Reading one binder's mutants against a copper chaperone

The target is the copper chaperone PCu(A)C from Boseongicola, possibly one domain of the full protein.
Target sequence: MRRILTVAAMLMATSAFADGMSTIKIEDPVMVKAFENARAAGGYMMIMNTGVEDDLLVDVKIEGHMAMIHESREEDGVMRMLHVDAVEVPAERMVAFAPGGFHVMVMGLQPGDLPYGAIVEATLIFDRAGEVPVTFVVSEKGIVGMAREASDKTN
Starting binder, 65 residues: MKRRRTYIGFIKKGDTEILFLIRVDIFDDGTADFAFRPLEYKGADEKTVKKLMYDFVNSTDFDLN

Here is the predicted structure of the unmutated complex.
């Protein structure tokens, strides 16, 4: 005796077809590498949703590099950058990726990666709009700095 | 959370100098959270100091393994 469990009906995701003009527009994309030998960089931009439906940015892909999205917060003099899985992009609104807000963090840079003025091609993955290409230009902030891991000495 | 690491950071830009504490929380999926605050600073107002710390942390690849 064999029962066929037809689990699904294909829930046909009501995916918007990506063969039309995107409702997502990206403005002023810049990749910031704060100092010359930086091993990471921050990506900033304005995301404009020109459509009538809310959307969700769910991933960022940069070939050859790990990328993630952080949201900045501050509480009691402590600044935090918290990984987020998604960024809401409401209909007919702009979302700023700017210092103190959202940004892309690109990790795993090697010496010589992303020289100032370089072009970085990324793909933003939206729940509704699908894949949206973005071209960042690498800029600098003129910072000199270092970080040293603290020995655990009785804090 | 897989691991937590603590760093002392130093920034110089022009006359601005910042000494600050950085904590990195690393998760099993390879993502990380960062927390940081100034210890001492000179040569800029608090808003500028925060911005410089933010820019520095975003340009530093803290070992996430």
């Amino acid at each position: 005796m064999r029962r066929i469990l037809t689990v699904a009906a294909m829930l046909m995701a009501t995916s918007a077809f990506a063969d039309g003009m995107s409702t997502i527009k990206i403005e002023d994309p810049v990749m910031v590498k704060a100092f010359e030998n930086a091993r990471a960089a921050g990506g900033y931009m304005m995301i404009m949703n020109t459509g009538v439906e809310d959307d969700l940015l769910v991933d960022v892909k940069i070939e050859g590099h790990m990328a993630m999205i952080h949201e900045s917060r501050e509480e009691d003099g402590v600044m935090r950058m918290l990984h987020v899985d998604a960024v809401e992009v409401p209909a007919e609104r702009m979302v700023a990726f700017a210092p103190g807000g959202f940004h892309v963090m690109v990790m795993g840079l090697q010496p010589g990666d992303l020289p100032y003025g370089a072009i970085v091609e990324a793909t933003l993955i939206f729940d509704r709009a699908g894949e949206v290409p973005v071209t960042f230009v690498v800029s600098e902030k003129g910072i000199v700095g270092m970080a040293r891991e603290a020995s655990d000495k009785t804090n | 959370m897989k691991r937590r690491r603590t760093y002392i950071g130093f920034i110089k830009k022009g006359d601005t100098e910042i000494l600050f504490l950085i904590r990195v929380d690393i998760f099993d999926d390879g993502t990380a959270d960062f927390a940081f605050r100034p210890l001492e600073y000179k040569g800029a107002d608090e808003k500028t100091v925060k911005k410089l710390m933010y820019d520095f942390v975003n340009s530093t690849d803290f070992d996430l393994n």
The structures are predicted, and every effect reported here comes from a structure prediction model's scoring of the interface, not from a measurement.

The first mutant carried Tyr7Lys. Tyr7, on the binder's first strand, packed on the target's Ala147, Arg148 and Glu149. Computed binding went up, and the mutant became the running best. Lys7 made no steady contact, and nearby binder residues Arg5, Lys12 and Lys13 also lost contacts with the target. The gain is therefore hard to explain locally, though it suggests that the aromatic ring was not needed at this edge.

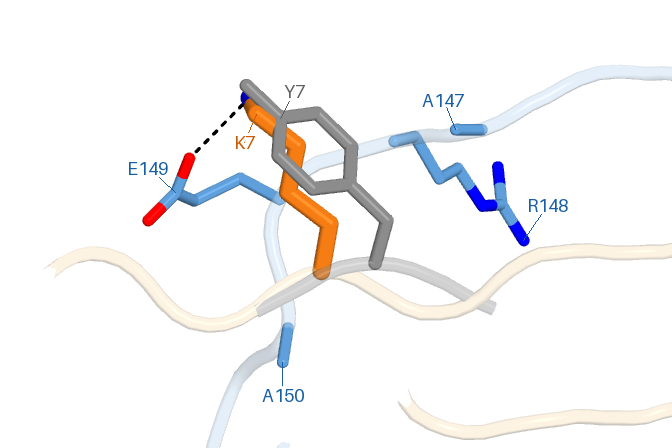
Tyr7Lys near the target's Ala147, Arg148, Glu149 and Ala150, with the old side chain in gray, the new one in orange and the target in blue. Each close-up shows one of several predicted models, with close polar atoms joined by dashes; the description keeps to bonds found in a majority of the models.

The next mutant combined Asp33Glu, on strand 3, with Lys50Thr, on the helix. Asp33 packed on the target's Leu82 and its side chain hydrogen-bonded to the backbone of His83; Lys50 packed on Glu74 and Met79 and formed a salt bridge with Glu74. Computed binding went down sharply, and the running best stayed. The model gave no reliable placement for this mutant, so its contacts cannot be read. Threonine cannot replace the lysine's charge beside Glu74, but the pair does not show which mutation did the harm.

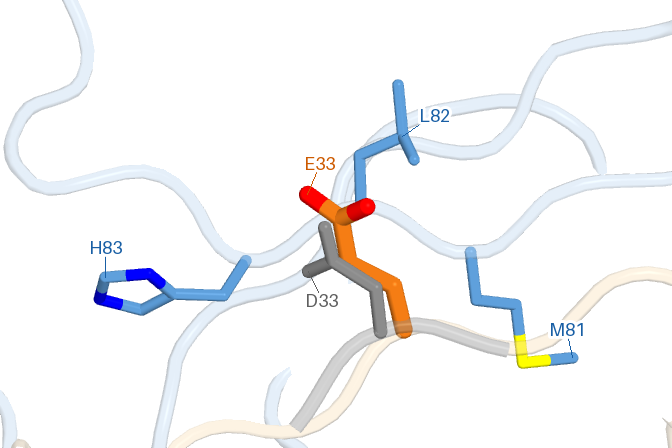
Asp33Glu laid onto the earlier design's pose, near the target's Met81, Leu82 and His83.

Lys7Gln and Asn58Met came together in the following mutant. Lys7 had no steady contact, while Asn58, on the helix, packed on the target's Met81 and His103 and hydrogen-bonded to His103. Computed binding went up, giving a new running best. Gln7 still touched nothing steadily. Met58 gave up the hydrogen bond but packed on Met81, His103 and Met105. A greasy side chain probably suits these methionines, although the two mutations were not separated.

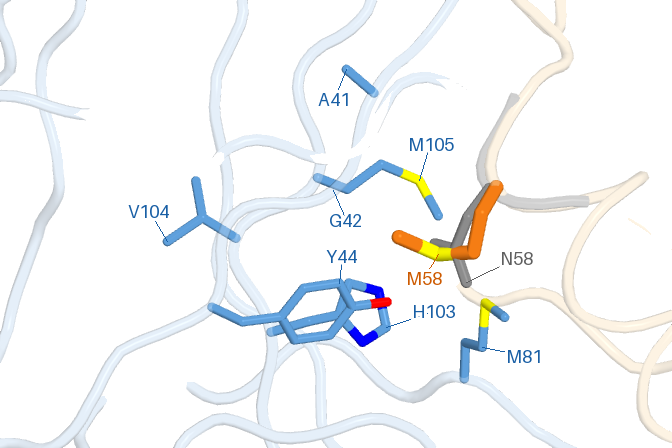
Asn58Met near the target's Ala41, Gly42, Tyr44, Met81, His103, Val104 and Met105.

Asp33Glu then appeared alone, at the residue that packed on the target's Leu82 and hydrogen-bonded to the backbone of His83. Computed binding fell a long way, and the running best was kept. Glu33 retained both interactions and also packed on His83, so the listed contacts do not explain the loss. The charge was unchanged, which leaves the longer side chain as the likely problem.

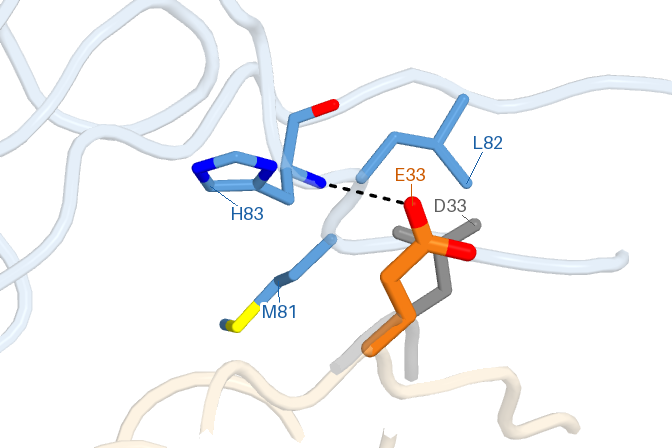
Asp33Glu near the target's Met81, Leu82 and His83.

Another mutant joined Phe36Pro, on strand 3, to Met53Ile and Ser59Ala, both on the helix. Phe36 paired backbone to backbone with the target's Met79 and packed on Met79 and Met81. Met53 only grazed Met79, and Ser59 packed on Phe35 while its backbone bonded with Arg39 and Ala40. This mutant was a large step down in computed binding and was dropped. No trustworthy pose came out of the model. Proline generally fits poorly within a strand, which may have contributed, but the three mutations cannot be told apart.

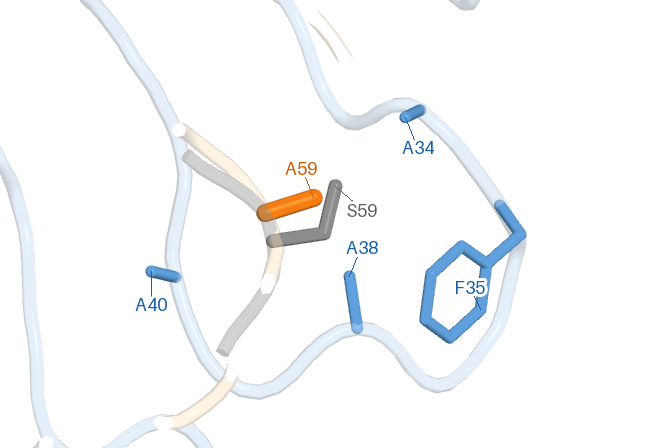
Ser59Ala near the target's Ala34, Phe35, Ala38 and Ala40.

Lys51Met changed a helix residue that made only slight contact with the target's Met146. Computed binding stayed about level, so the running best was not replaced. Met51 made an equally slight contact with Val144. A position this loosely engaged probably has little say in binding, whether charged or greasy.

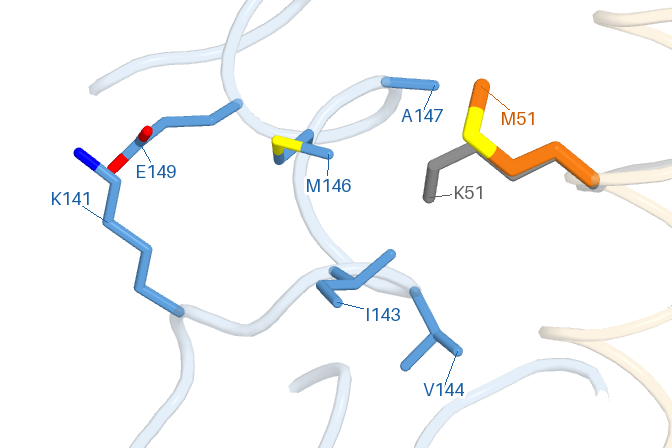
Lys51Met near the target's Lys141, Ile143, Val144, Met146, Ala147 and Glu149.

In the Phe36Trp mutant, the old phenylalanine held the backbone pairing with the target's Met79 and packed on Met79 and Met81. Computed binding went down, and the mutation was not carried forward. Trp36 kept all of that and added packing on Arg80, while the binder's Phe62 lost its contact with Met107. More contact did not help here; the larger ring may simply be too bulky.

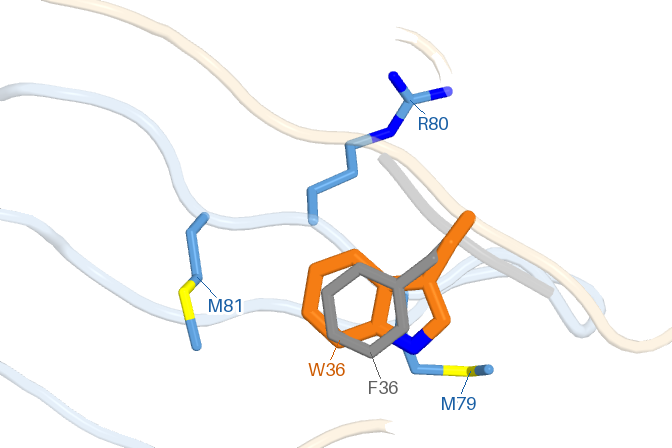
Phe36Trp near the target's Met79, Arg80 and Met81.

Arg23Val, on strand 2, was paired with Ala32Pro, on strand 3. Arg23 had no steady contact, and Ala32 made a backbone hydrogen bond to the target's His70. Computed binding dropped, leaving the running best in place. Pro32 kept that bond and packed on Met68, His70 and Met107, but the binder's Phe34 and Phe62 lost contact with Met107, and Leu64 lost Met66. Proline's rigidity may have cost more than its packing returned, though Val23 was changed alongside it.

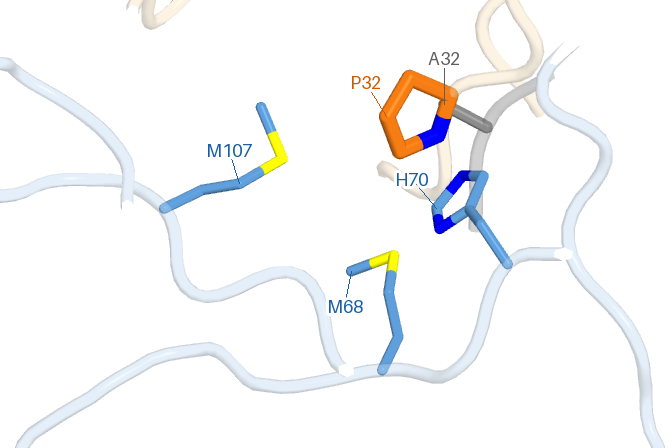
Ala32Pro near the target's Met68, His70 and Met107.

Three strand 3 mutations arrived together: Gly30Lys, Phe34Ala and Ala35Asp. Gly30 brushed the target's Met66 and Met68. Phe34 packed on His70, Met81, Met105 and Met107 and paired with Met81 through its backbone, and Ala35 lightly touched Val78, Met79 and Arg80. Computed binding went down, and the running best stood. Ala34 kept only the backbone pairing, while Lys30 packed on Met66 and Asp35 on Val78 and Arg80. The binder also shifted on the target. Losing the large aromatic side chain is a plausible cause, but not an isolated one.

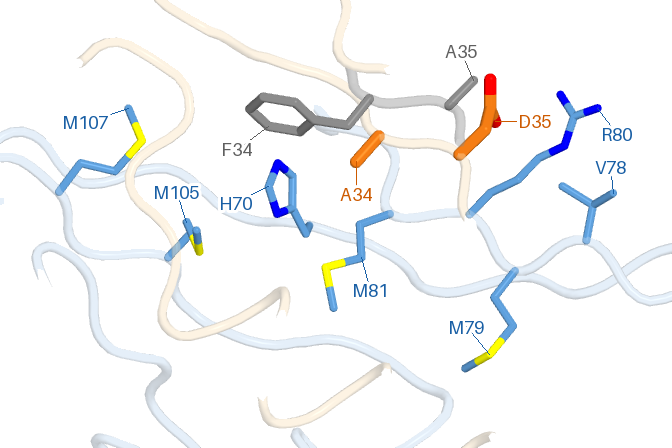
Phe34Ala and Ala35Asp near the target's His70, Val78, Met79, Arg80, Met81, Met105 and Met107.

Thr31Lys, on strand 3, came with Asp45Ser, in a loop. Thr31 packed on the target's His83, and Asp45 made no steady contact. Up went computed binding, and this mutant became the running best. Lys31 packed on both Met68 and His83, while Ser45 remained without contact. The longer side chain at position 31 probably helped by reaching more of the target, with the loop mutation's share unknown.

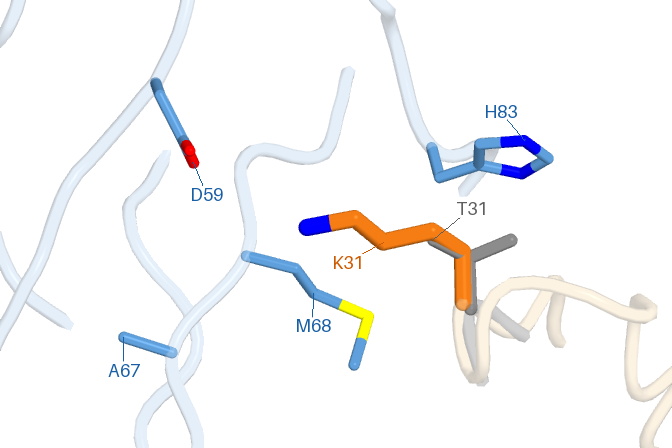
Thr31Lys near the target's Asp59, Ala67, Met68 and His83.

The next mutant changed three neighbors on strand 3: Asp33Tyr, Phe34Trp and Phe36Ile. Asp33 packed on the target's Leu82 and hydrogen-bonded to His83 and its backbone. Phe34 packed on His70, Met81, Met105 and Met107, and Phe36 on Met79 and Met81; both also paired with the target through their backbones. Computed binding collapsed, and the running best was retained. With no dependable pose, the contacts offer no explanation. Tyrosine does lack aspartate's charge, but so many changes at once hide the cause.

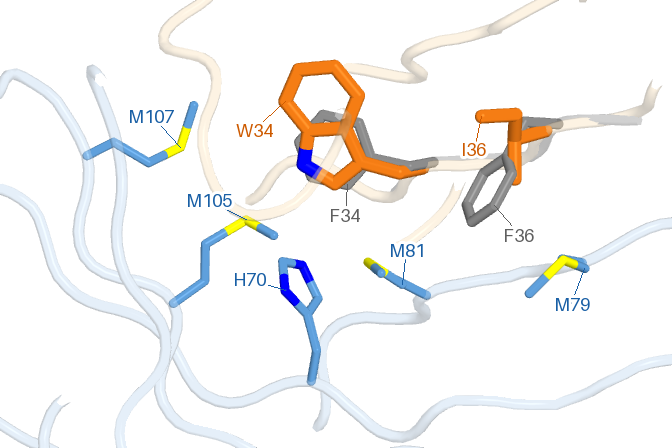
Phe34Trp and Phe36Ile laid onto the earlier design's pose, near the target's His70, Met79, Met81, Met105 and Met107.

Arg23Thr, Ala32Gly and Phe56Tyr were combined next. Arg23 now sat close to the target's Arg80, a like charge; Ala32 made its backbone hydrogen bond to His70; and Phe56, on the helix, had no steady contact. Computed binding went up, and the mutant was carried forward as the running best. Gly32 preserved the bond to His70, and neither Thr23 nor Tyr56 made steady contact. Relief of the repulsion near Arg80 may have helped, but the gain belongs to the three mutations jointly.

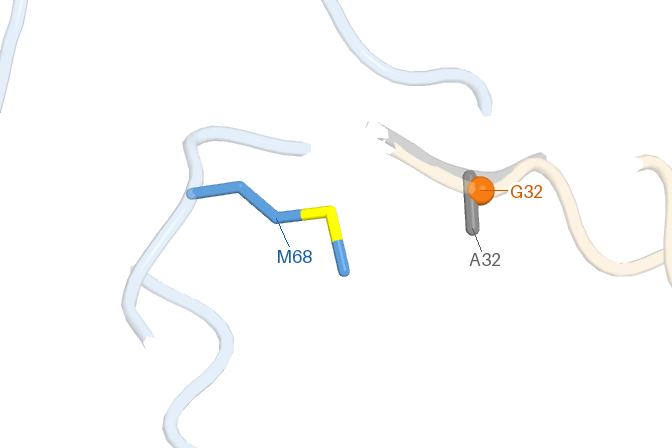
Ala32Gly near the target's Met68.

Phe27Ile, on strand 2, accompanied Phe36Tyr. Phe27 packed on the target's His83, and Phe36 on Met79 and Met81, with its backbone paired to Met79. The result was a severe drop in computed binding, and neither mutation was kept. Ile27 lost steady contact, Tyr36 kept the pairing but packed only on Met79, and the pose shifted. Losing an aromatic ring beside His83 and adding a polar group among methionines are both possible causes.

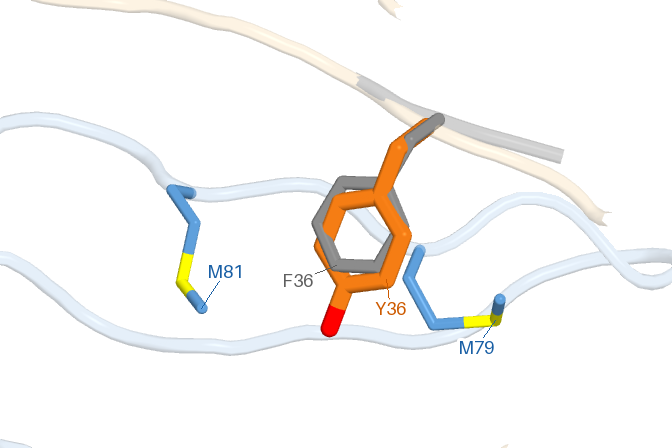
Phe36Tyr near the target's Met79 and Met81.

Gly30Ala and Lys31Met altered adjacent strand 3 residues. Gly30 barely met the target's Met66, and Lys31 packed on Met68 and His83. Computed binding went far down, so the running best remained. Met31 kept both packing partners and gained a backbone hydrogen bond to His70, but the binder's Gly32 lost its own bond there and the pose moved. The missing positive charge may matter, though Ala30 could equally be involved.

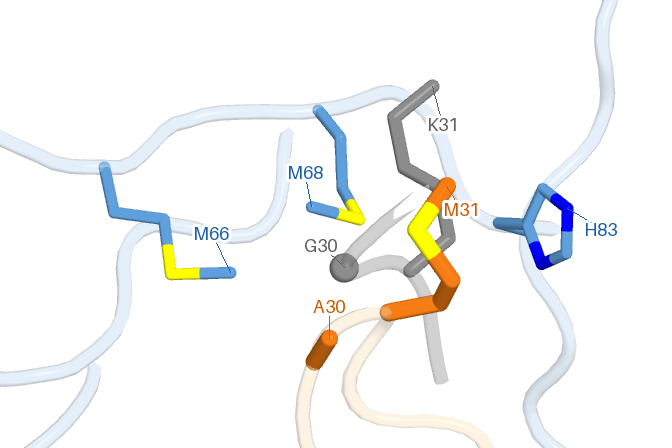
Gly30Ala and Lys31Met near the target's Met66, Met68 and His83.

Phe27Met was combined with Tyr56Glu. Phe27 packed on the target's His83, and Tyr56 touched nothing steadily. Computed binding went down by a wide margin, and the mutant was set aside. Met27 still packed on His83, and Glu56 made no steady contact, but elsewhere the binder's Phe34 lost Met107 and Leu64 lost Met66. Loss of the aromatic ring at position 27 is a reasonable suspect, not a proven one.

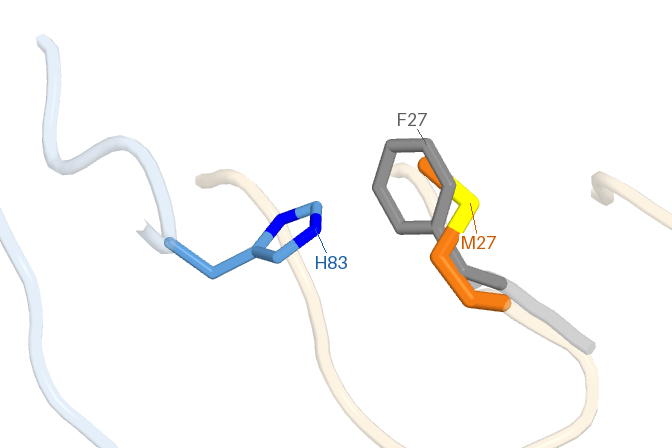
Phe27Met near the target's His83.

Ser59Asp, on the helix, was joined by Phe62Tyr, in the loop beyond it. Ser59 packed on the target's Phe35 and made backbone bonds with Arg39 and Ala40; Phe62 just reached Met107. Computed binding again went far down, and the running best held. Asp59 stayed against Phe35 but lost both backbone bonds, and Tyr62 lost its contact. The larger, charged side chain probably disturbed the close approach at position 59, although Tyr62 may have contributed.

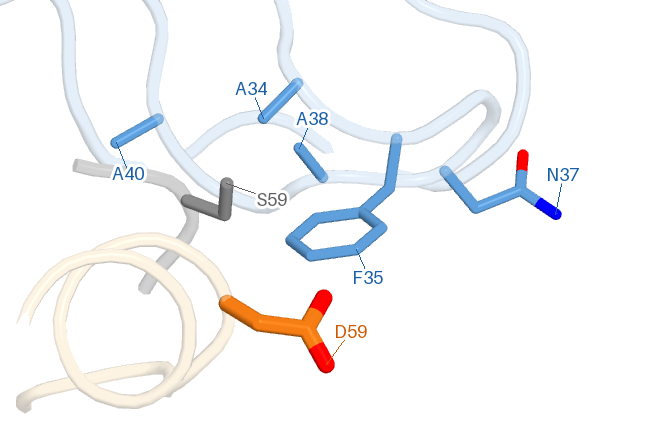
Ser59Asp near the target's Ala34, Phe35, Asn37, Ala38 and Ala40.

Met58Trp was a single mutation at the helix residue packed on the target's Met81, His103 and Met105. It brought computed binding far down and was not adopted. Trp58 gained packing on Ala40, Ala41 and Gly42 and a backbone bond with Arg39, but lost His103. Around it, the binder's Phe36 lost Met81 and Tyr54 lost its hydrogen bond to Tyr44. The bulkier ring probably displaced better-placed neighbors.

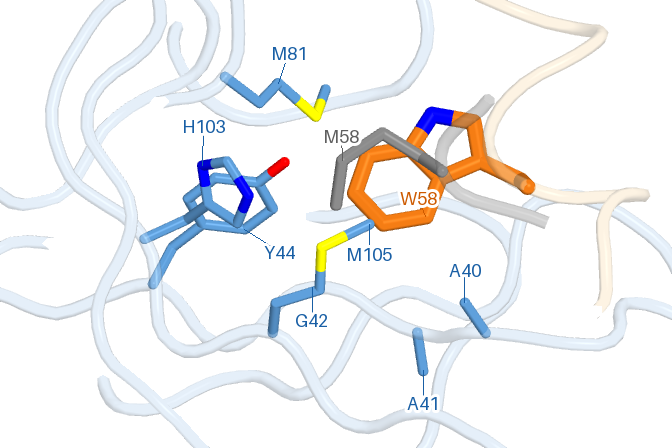
Met58Trp near the target's Ala40, Ala41, Gly42, Tyr44, Met81, His103 and Met105.

Lys31Thr, Met58Leu and Asp61Pro made up one further mutant. Lys31 packed on the target's Met68 and His83, and Met58 on Met81, His103 and Met105. Asp61, in the loop, packed on Arg39 and Met107, with its side chain hydrogen-bonded to the backbone of Gly108. Computed binding fell heavily, leaving the running best unchanged. Thr31 kept its partners, but Leu58 lost Met81 and Met105, and Pro61 lost Met107 and the bond to Gly108. Proline cannot replace aspartate's polar side chain, yet the loss cannot be assigned to one mutation.

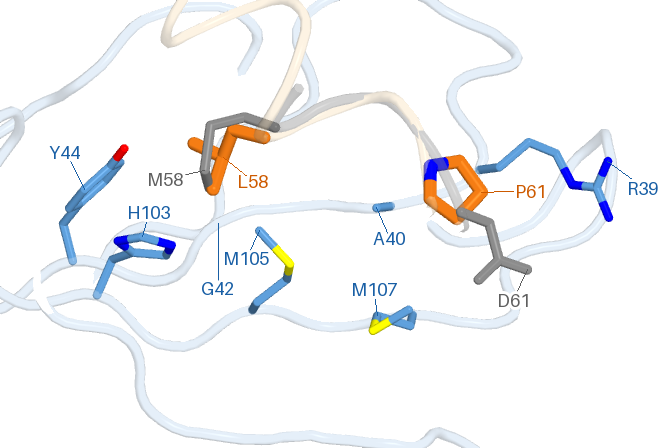
Met58Leu and Asp61Pro near the target's Arg39, Ala40, Gly42, Tyr44, His103, Met105 and Met107.

The overall best was therefore the mutant that brought in Thr23, Gly32 and Tyr56, on top of the earlier Gln7, Lys31, Ser45 and Met58. Its computed binding was far above that of the starting design, with a confidently predicted interface.
Final binder: MKRRRTQIGFIKKGDTEILFLITVDIFDDGKGDFAFRPLEYKGASEKTVKKLMYDYVMSTDFDLN

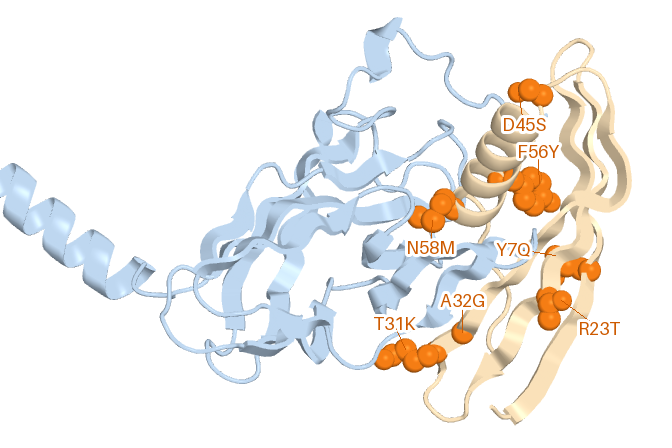
The whole final complex, with the target in pale blue, the binder in pale orange and the side chains that differ from the start as orange spheres.

For this target, the predictions favor a binder that lays strand 3 and one helix across a face rich in methionine and histidine. On the strand, positions 34 and 36 are best left as phenylalanine, packed among the target's Met79, Met81, Met105 and Met107. At 36, tryptophan alone lowered computed binding, and proline, isoleucine and tyrosine all appeared in losing combinations; at 34, so did alanine and tryptophan. Position 33 calls for aspartate at His83, since lengthening it to glutamate was enough for a large loss. Lysine looks best at 31 and phenylalanine at 27, but every mutation there came with others.

On the helix, position 58 favors a flexible, greasy methionine against Met81, His103 and Met105; tryptophan was clearly too much, and leucine failed only in company. A small serine at 59 seems to suit the close backbone contact with Arg39 and Ala40. Asp61 and Lys50 also look worth keeping, the latter for its salt bridge with Glu74, though neither was tested alone. Positions 7 and 51 tolerate change. What to avoid is extra bulk at 36 and 58, a longer acid at 33 and, more tentatively, proline in the strand or positive charge near the target's Arg80. Added contacts alone were a poor guide: several mutants gained them while computed binding went down.